# Shaping a nanobody for a helical patch on an anti-sigma factor antagonist

How does a binder cover a hydrophobic surface without stranding the polar groups scattered through it? On the anti-sigma factor antagonist from a Flavobacteriales bacterium, a largely helical site mixes leucine, isoleucine and valine with hydroxyls, amides and positive charges. Burying the hydrocarbon is generally favorable, but a polar group stripped of water needs a new partner.

Target sequence: MEFNYTLDKKKKHTVVKLIGNLIAENQTTELLNDIDEHIVDSFIYFVVDLSELDHMNSNGLNILINILTKSRNAGGETVITGLSEKISKLIVITKLNTVFAIADNQEEAVGMFNKEESWL

Starting nanobody (VHH) sequence: EVQLVESGGGLVQAGGSLGLSCSASGLTSDIIWMGWYRQAPGKQREFVARIINGIYIDYADTVKGRFTISRDNAKNTVYLQMNSLKPEDTAVYYCSSFVLDLGEYWGQGTLVTVSS

Backbone model:
Amino acid sequence: MEFNYTLDKKKKHTVVKLIGNLIAENQTTELLNDIDEHIVDSFIYFVVDLSELDHMNSNGLNILINILTKSRNAGGETVITGLSEKISKLIVITKLNTVFAIADNQEEAVGMFNKEESWL
Amino acid sequence: EVQLVESGGGLVQAGGSLGLSCSASGLTSDIIWMGWYRQAPGKQREFVARIINGIYIDYADTVKGRFTISRDNAKNTVYLQMNSLKPEDTAVYYCSSFVLDLGEYWGQGTLVTVSS
């Protein structure tokens, strides 16, 4: 399966769903541009849903770090959800579990935003 | 074979500055992060700073505002500028990197001694 994504604006946050195989650097240029547009519109809180992502490599990790960096630089936050066992192990063995905010589902992720001053 | 080589350690007076560098060789691709840890005599090795994918910078609370990490991707070299040094910063400083599918690599360490 090739790579696809959706961005879904909610009331105060954007849900970014990543779908398929995230392998090549050039697959994500439009995604990062869309993220930038959301940030310009003051949507600085993101939930990145990986539940339909079958596979990713270092380019996939790079995209997650980019989204996180952009949201945090704007004063927001990014929460990752929908981790498969394989992707969860990747995050732990790379010691990136101390960097990413991780939630079991979108409801829990939104709950984590409630602690942010900019959210309220 | 991935090899990390540190340089720049030495003796410096409290309040002074010192720059460390770490050159990486044998890298085939896919560095997840490069960074620095330190180990003071009689203590456990502790995190200092790292650059993740060349984009995100992570610092230990004890060095924020005093230390700056940077990376020269063209040379596969990471730098640690240490300012306002304190005797508590005395330690062996280790360069470390995580390479996807290969794991974590460490340098041999460089000693930094901060005298009062």

All structures and binding outcomes here are computed predictions, not measurements. Numbering runs sequentially along each chain and follows no antibody scheme.

The binder starts with all three of its binding loops engaged: CDR1 through D30, I32 and W33, CDR2 through R50, I52, N53, I55 and Y56, and CDR3 through F98, L100 and E104. Every swap is in the binder, and each variant is built on and compared with the baseline, the best design so far.

## 1. Positions 52 and 56

We swap I to L at position 52 and Y to W at position 56. I52 touches target I65, L96 and V99, while Y56 meets target V99 and hydrogen-bonds to R72. Predicted affinity after these swaps stands below that of the baseline.

The binder docks differently, with L52 against target S58 and L61, and W56 against target N57, S58, L61, L90 and T94. The new shapes probably fit the original arrangement poorly. Neither swap is kept.

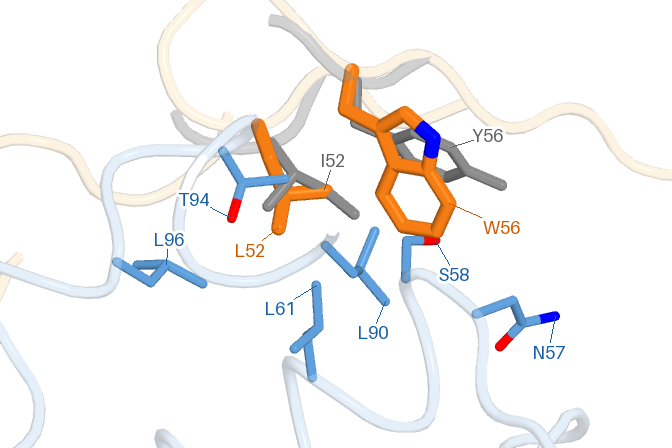
I to L at 52 and Y to W at 56, with the old binder laid onto the new pose, old side chains gray, new ones orange, and target N57, S58, L61, L90, T94 and L96 blue. Dashes in these pictures mark polar contacts in a single prediction; only those that persist from model to model count as bonds in the text.

## 2. Position 53

We swap N to R at position 53, where asparagine touches only target N62. Binding-wise, the variant is predicted to be improved.

R53 hydrogen-bonds to target N62 and the backbone of S58, and lies against both residues and I65. Binder Y56 also gains contact with target L68 and T69. Arginine's long stem and polar tip seem to suit this mixed surface. R53 enters the baseline.

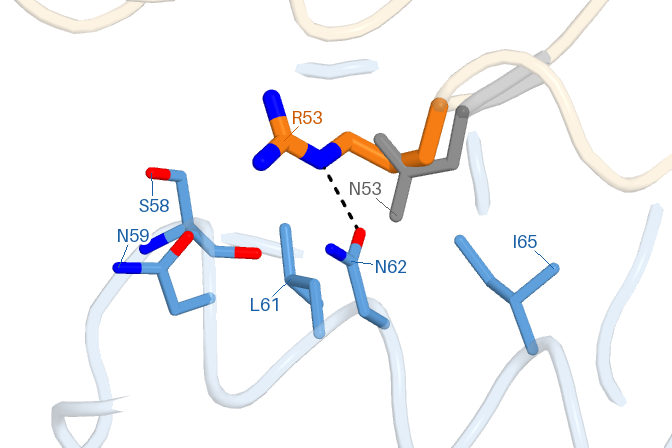
N to R at 53, with target S58, N59, L61, N62 and I65.

## 3. Positions 50, 55 and 98

We swap R to N at position 50, I to T at position 55 and F to I at position 98. R50 hydrogen-bonds to target T98, I55 touches target N62, I65 and N66, and F98 covers target I93 and T94. Modelled binding is far worse than that of the baseline.

No reliable bound arrangement emerges. Shrinking all three side chains may remove too much interface, though we cannot apportion the loss. The baseline stays.

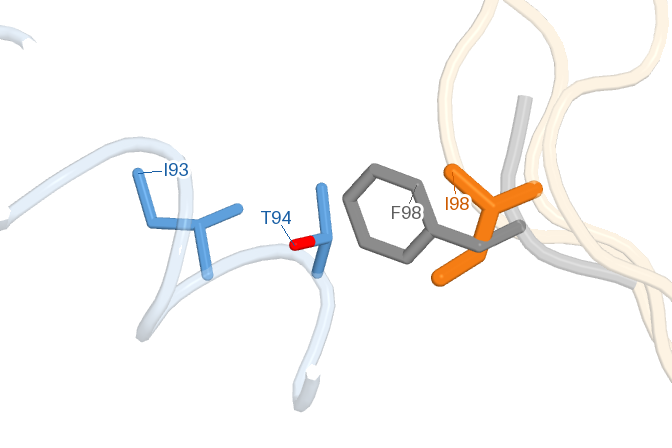
F to I at 98, laid onto the earlier pose, with target I93 and T94.

## 4. Positions 52 and 53

We swap I to Y at position 52 and R to F at position 53. I52 contacts target I65, L96 and V99; R53 touches target I65 and hydrogen-bonds to S58 and N62. For this variant, predicted association with the target is favored over the baseline.

Y52 retains target L96 and V99 and adds hydrogen bonds to the backbone of T94 and K95. F53 spreads across target S58, L61, N62 and I65. Ring burial and the new bonds plausibly outweigh the hydrogen bonds lost, including that from binder R50 to target T98. Both swaps are carried forward.

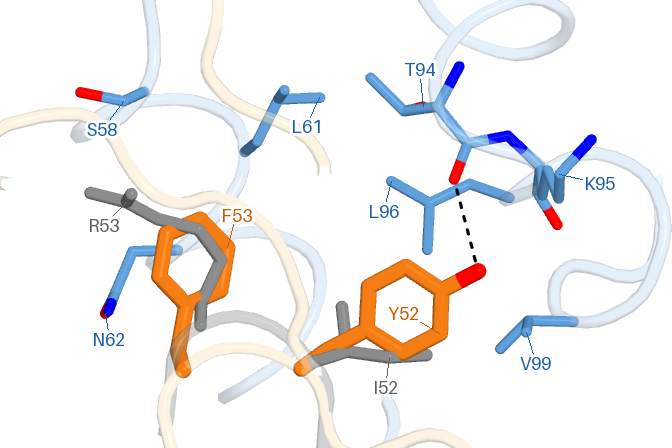
I to Y at 52 and R to F at 53, with target S58, L61, N62, T94, K95, L96 and V99.

## 5. Aliphatic side chains at 52 and 53

We swap Y to I at position 52 and F to L at position 53. Y52 bonds to the target backbone beside L96 and V99, and F53 covers target S58, L61, N62 and I65. With these swaps, computed binding comes out weaker than for the baseline.

I52 returns to target I65, L96 and V99 without the backbone bonds, and L53 misses target S58. Binder R50 regains its bond to target T98, apparently too little compensation. Both rings stay.

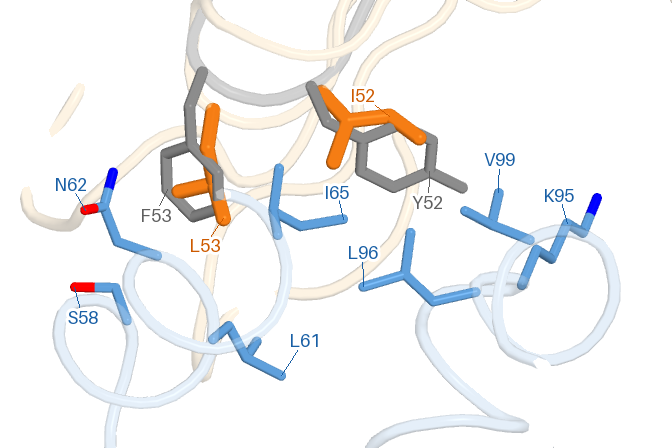
Y to I at 52 and F to L at 53, with target S58, L61, N62, I65, K95, L96 and V99.

## 6. Positions 54 and 98

We swap G to D at position 54 and F to Y at position 98. G54, in CDR2, has no lasting target contact, while F98 rests on target I93 and T94. Predicted affinity stands above that of the baseline.

D54 finds no steady partner either, and Y98 keeps the same neighbors. Elsewhere, binder Y52 gains target I65, and binder E104 loses its salt bridge to target K95. These contacts do not clearly explain the gain. Both swaps join the baseline.

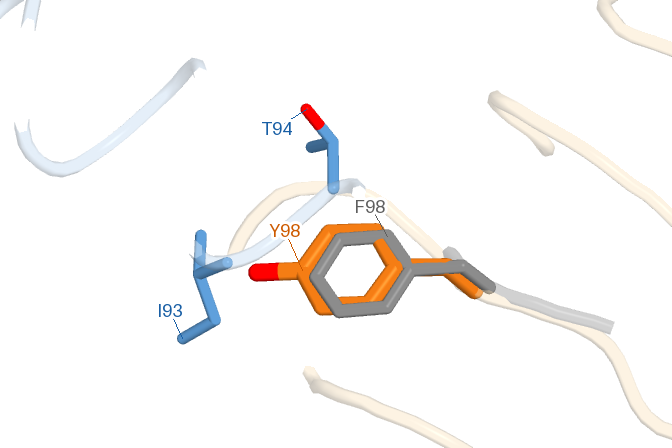
F to Y at 98, with target I93 and T94.

## 7. Isoleucine and asparagine at 52 and 53

We swap Y to I at position 52 and F to N at position 53, restoring the starting residues. Y52 bonds to the backbone of target T94 and K95, and F53 covers the area around target L61. Binding-wise, the variant is predicted to be impaired.

The binder adopts another pose, with I52 touching target T94 and L96 and N53 bonding to the target's T94 backbone. This suggests that the rings together help hold CDR2 in place. We keep the baseline.

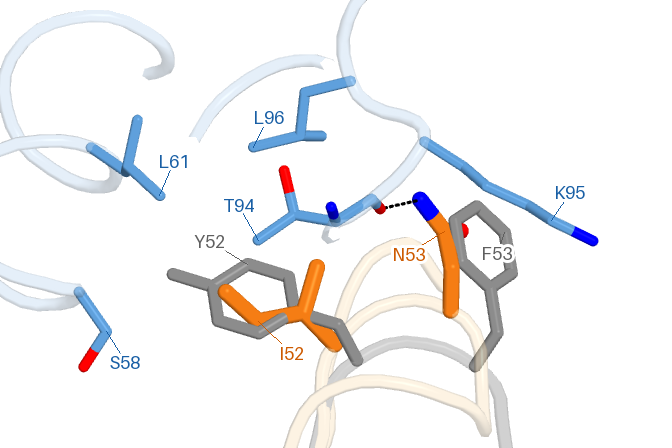
Y to I at 52 and F to N at 53, the old binder laid onto the new pose, with target S58, L61, T94, K95 and L96.

## 8. Histidine at 56

We swap Y to H at position 56. The tyrosine touches target I65, L68 and V99 and hydrogen-bonds to R72. Modelled binding is on par with that of the baseline.

H56 retains only target V99. The other contacts may therefore contribute little, a reminder that a visible hydrogen bond need not add much stability. Y56 stays.

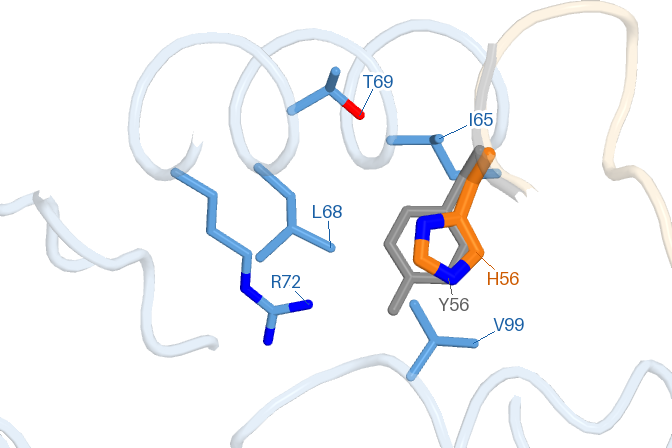
Y to H at 56, with target I65, L68, T69, R72 and V99.

## 9. Tryptophan at 56

We swap Y to W at position 56, replacing the same ring beside target I65, L68, R72 and V99. Predicted association is strongly disfavored relative to the baseline.

The binder reorients, placing W56 against target S58, L90, I93 and T94. Since the smaller histidine is tolerated, the likely problem is that tryptophan's double ring does not fit the original spot. The swap is dropped.

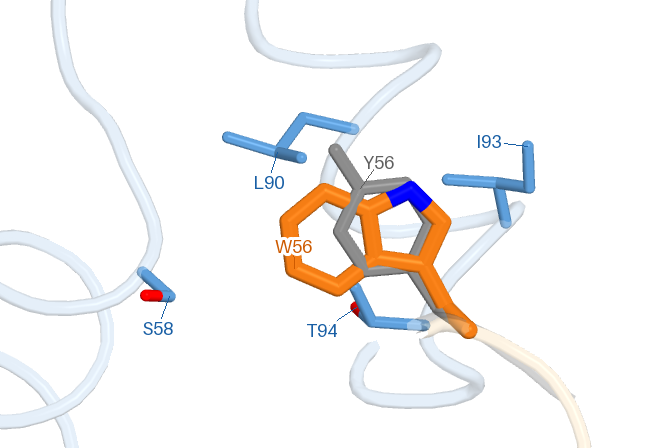
Y to W at 56, the old binder laid onto the new pose, with target S58, L90, I93 and T94.

## 10. Positions 53 and 56

We swap F to L at position 53 and Y to S at position 56. F53 meets target S58, L61, N62 and I65, and Y56 meets target I65, L68, R72 and V99. With this pair, computed binding comes out much weaker than for the baseline.

The binder cannot be placed with confidence. Losing both rings perhaps leaves too little of the helix covered. Neither swap is kept.

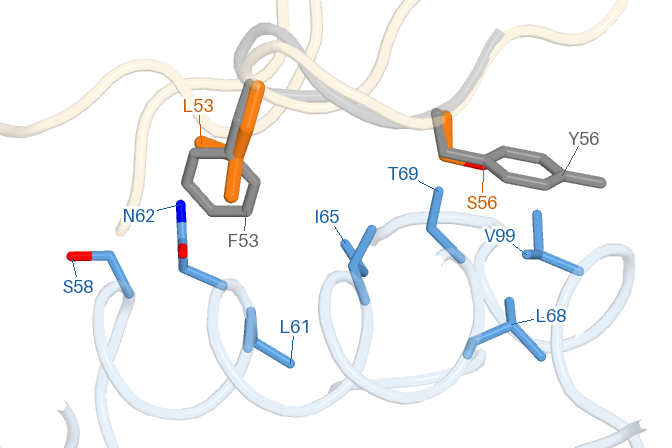
F to L at 53 and Y to S at 56, laid onto the earlier pose, with target S58, L61, N62, I65, L68, T69 and V99.

## 11. Positions 30 and 55

We swap D to W at position 30 and I to M at position 55. D30 hydrogen-bonds to target S58, and I55 lies against target I65 and T69. Predicted affinity stands below that of the baseline.

The docking changes, and neither new residue holds a steady target contact. The swaps seem to give up a polar anchor and a snug fit for unused bulk. The baseline stays.

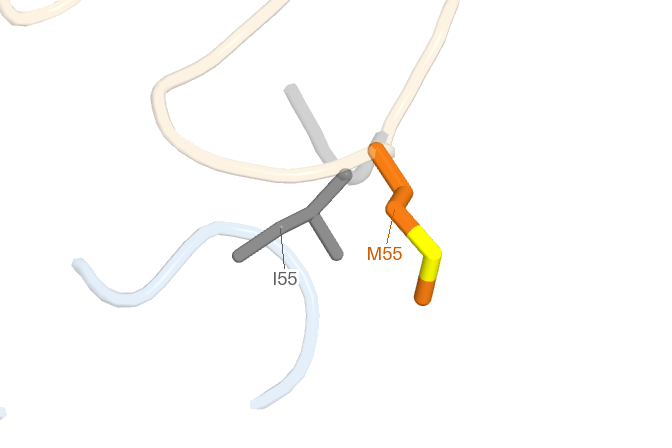
I to M at 55, the old binder laid onto the new pose, with no target residue near enough to draw.

## 12. Phenylalanine and lysine at 52 and 53

We swap Y to F at position 52 and F to K at position 53. Y52 bonds to the backbone of target T94 and K95, and F53 covers the patch around target L61 and I65. Binding-wise, the variant is predicted to be severely impaired.

The binder shifts: F52 meets target S58, L61, T94 and L96, while K53 only grazes target T94 and K95. The missing hydroxyl and the lost ring at 53 may both matter. Positive charge alone is a poor explanation, since arginine helps in variant 2. Both swaps are dropped.

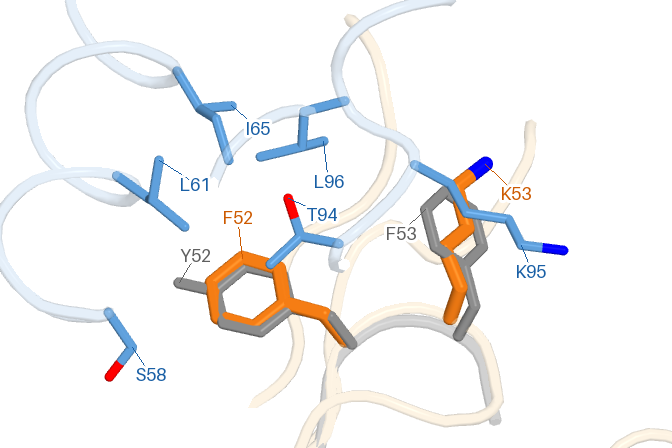
Y to F at 52 and F to K at 53, the old binder laid onto the new pose, with target S58, L61, I65, T94, K95 and L96.

## 13. Positions 58 and 98

We swap D to Y at position 58 and Y to N at position 98. Binder D58, in CDR2, has no steady target partner, and Y98 covers target I93 and T94. Modelled binding is worse than that of the baseline.

Y58 also stays unengaged. N98 touches target T94 and bonds to the I93 backbone, and binder E104 recovers its salt bridge to target K95. These polar gains may not repay the loss of a ring over I93. The baseline holds.

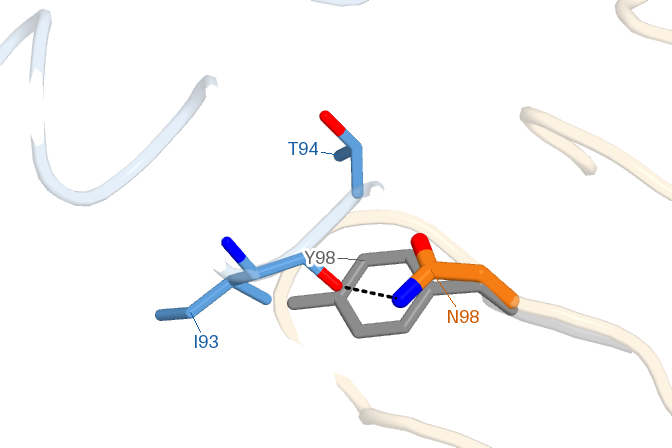
Y to N at 98, with target I93 and T94.

## 14. Positions 30, 55 and 98

We swap D to E at position 30, I to V at position 55 and Y to F at position 98. D30 bonds to target S58, I55 touches target I65 and T69, and Y98 covers target I93 and T94. Predicted association is disfavored relative to the baseline.

All those contacts survive, and V55 adds target N66, although binder L100 loses target N57. The contacts offer no clear explanation. None of the swaps is kept.

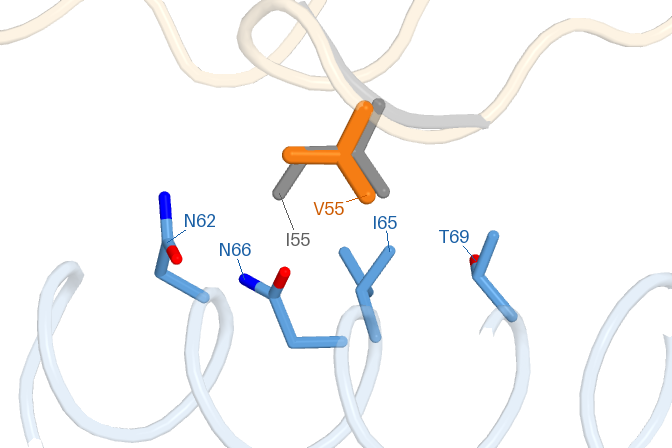
I to V at 55, with target N62, I65, N66 and T69.

## 15. Leucine and alanine at 30 and 55

We swap D to L at position 30 and I to A at position 55. D30 partners target S58, and I55 rests on target I65 and T69. With these swaps, computed binding comes out far weaker than for the baseline.

In a new orientation, L30 has no stable contact and A55 touches target K95. Leucine's side chain cannot hydrogen-bond and alanine has little reach, so the original pose probably loses support in both loops. We keep the baseline.

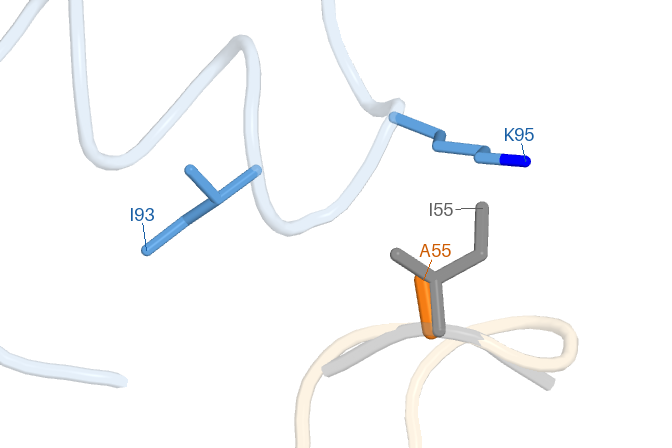
I to A at 55, the old binder laid onto the new pose, with target I93 and K95.

## 16. Positions 32, 55 and 98

We swap I to F at position 32, I to V at position 55 and Y to F at position 98. I32 touches target S58, L61 and T94; I55 meets target I65 and T69; Y98 covers target I93 and T94. Predicted affinity stands far below that of the baseline.

V55 and F98 keep those neighbors, while F32 leaves target S58 and extends to I65 and L96. Binder Y52 loses its bond to the target's T94 backbone. F32 may be crowding Y52, though no variant tests it alone. The baseline stays.

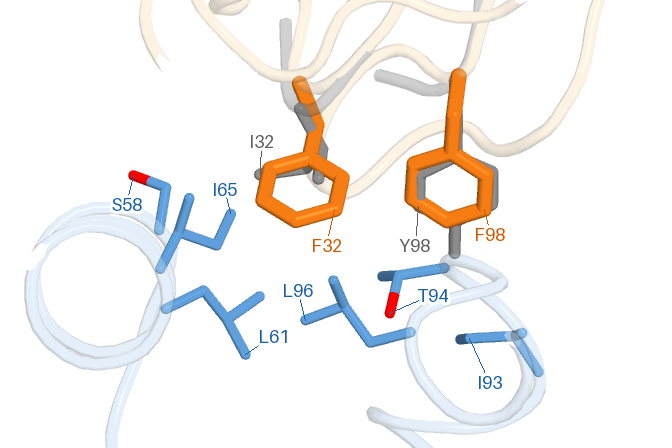
I to F at 32 and Y to F at 98, with target S58, L61, I65, I93, T94 and L96.

## 17. Positions 52 and 100

We swap Y to P at position 52 and L to R at position 100. Y52 touches target I65, L96 and V99 and bonds to the nearby backbone, while L100 contacts target N57 and S58. Binding-wise, the variant is predicted to be greatly impaired.

No dependable pose results. Proline cannot supply tyrosine's hydrogen bonds and may distort CDR2, and arginine's charge could be costly to bury. Neither is kept.

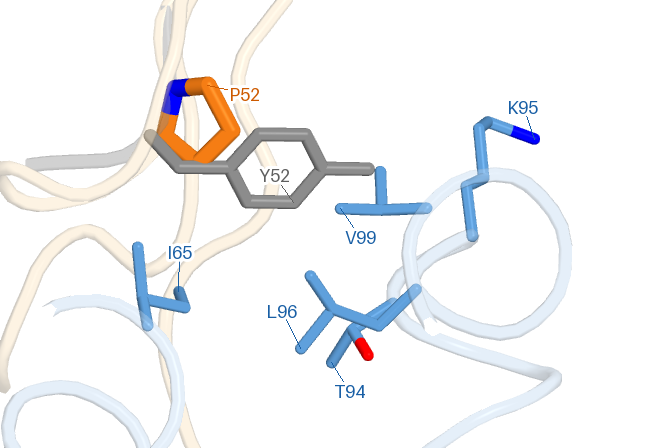
Y to P at 52, laid onto the earlier pose, with target I65, T94, K95, L96 and V99.

## 18. Positions 52, 57 and 100

We swap Y to W at position 52, I to T at position 57 and L to F at position 100. Y52 meets target I65, L96, V99 and the backbone of T94 and K95. Binder I57, in CDR2, has no steady contact, and L100 touches target N57 and S58. Modelled binding is better than that of the baseline.

W52 keeps the hydrophobic neighbors and the bond to target T94, and now lies against K95 instead of bonding to it. F100 adds target L61, while T57 remains unengaged. The larger side chains plausibly bury more surface, but no single swap can take the credit. All three are carried forward.

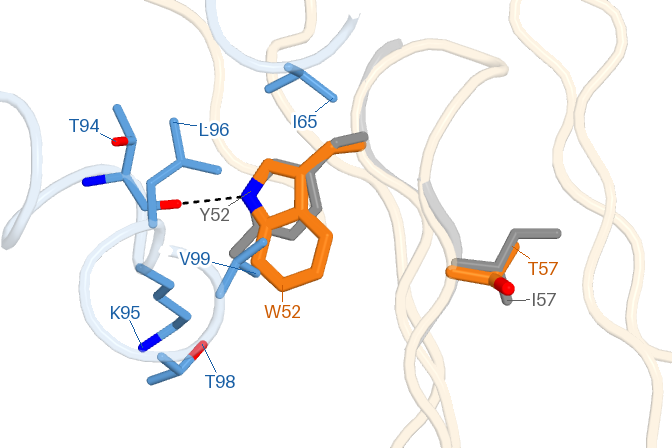
Y to W at 52 and I to T at 57, with target I65, T94, K95, L96, T98 and V99.

## 19. Positions 52 and 98

We swap W to E at position 52 and Y to T at position 98. W52 sits among target I65, K95, L96 and V99, and Y98 covers target I93 and T94. Predicted association is heavily disfavored relative to the baseline.

There is no trustworthy pose to inspect. A carboxylate probably suits the hydrophobic patch poorly, even with target K95 nearby, and threonine offers less cover than a ring. Both swaps are dropped.

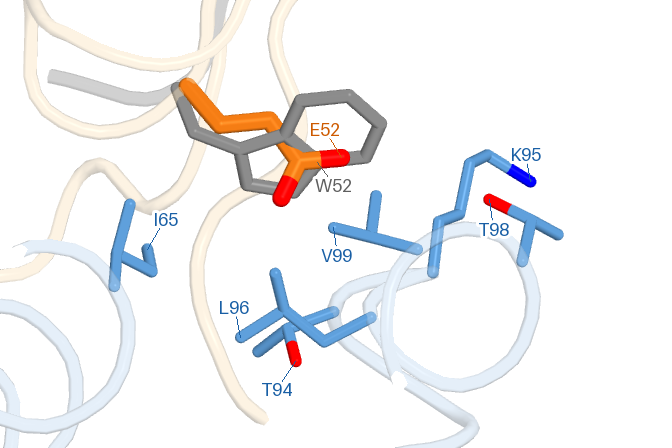
W to E at 52, laid onto the earlier pose, with target I65, T94, K95, L96, T98 and V99.

## What this target wants from a binder

The best design is variant 18, predicted to bind far better than the start. It differs from the start by W52, F53, D54, T57, Y98 and F100.

Final sequence: EVQLVESGGGLVQAGGSLGLSCSASGLTSDIIWMGWYRQAPGKQREFVARIWFDIYTDYADTVKGRFTISRDNAKNTVYLQMNSLKPEDTAVYYCSSYVFDLGEYWGQGTLVTVSS

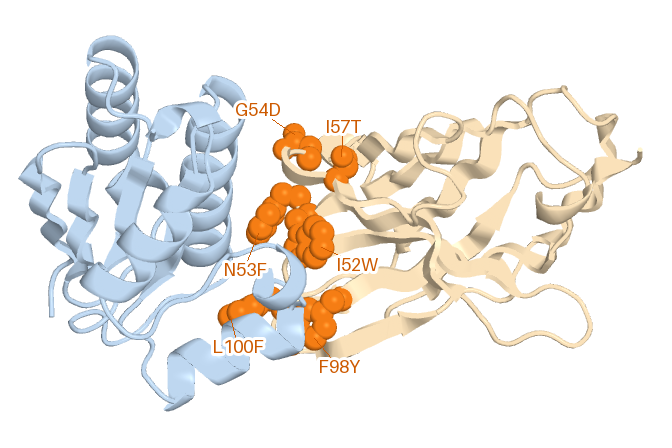
The whole final complex, with the target pale blue, the binder pale orange and side chains that differ from the start as orange spheres.

The predictions favor an aromatic core in CDR2. Binder position 52 does best with a ring that can donate a hydrogen bond, tryptophan or tyrosine, covering target I65, L96 and V99 while engaging the T94 backbone. Phenylalanine at 53 covers target L61, N62 and I65. In CDR3, the favored design sets tyrosine at 98 over target I93 and T94, and phenylalanine at 100 over target N57, S58 and L61. These preferences are inferred from combined swaps, and the contributions of binder D54 and T57 remain unresolved.

Around this core, the predictions favor keeping binder D30 bonded to target S58, W33 bonded to the target's T94 backbone, and isoleucines at 32 and 55 against target L61 and I65 respectively. Position 56 suits a single ring, tyrosine or histidine.

The predictions argue most directly against tryptophan at 56. Combined swaps also caution against proline or glutamate at 52, extra bulk at 32, hydrophobic replacements at 30, and small polar residues in place of the interface rings. Overall, they favor rings sized to each hydrophobic patch, with hydrogen-bonding groups where the target's backbone lies within reach.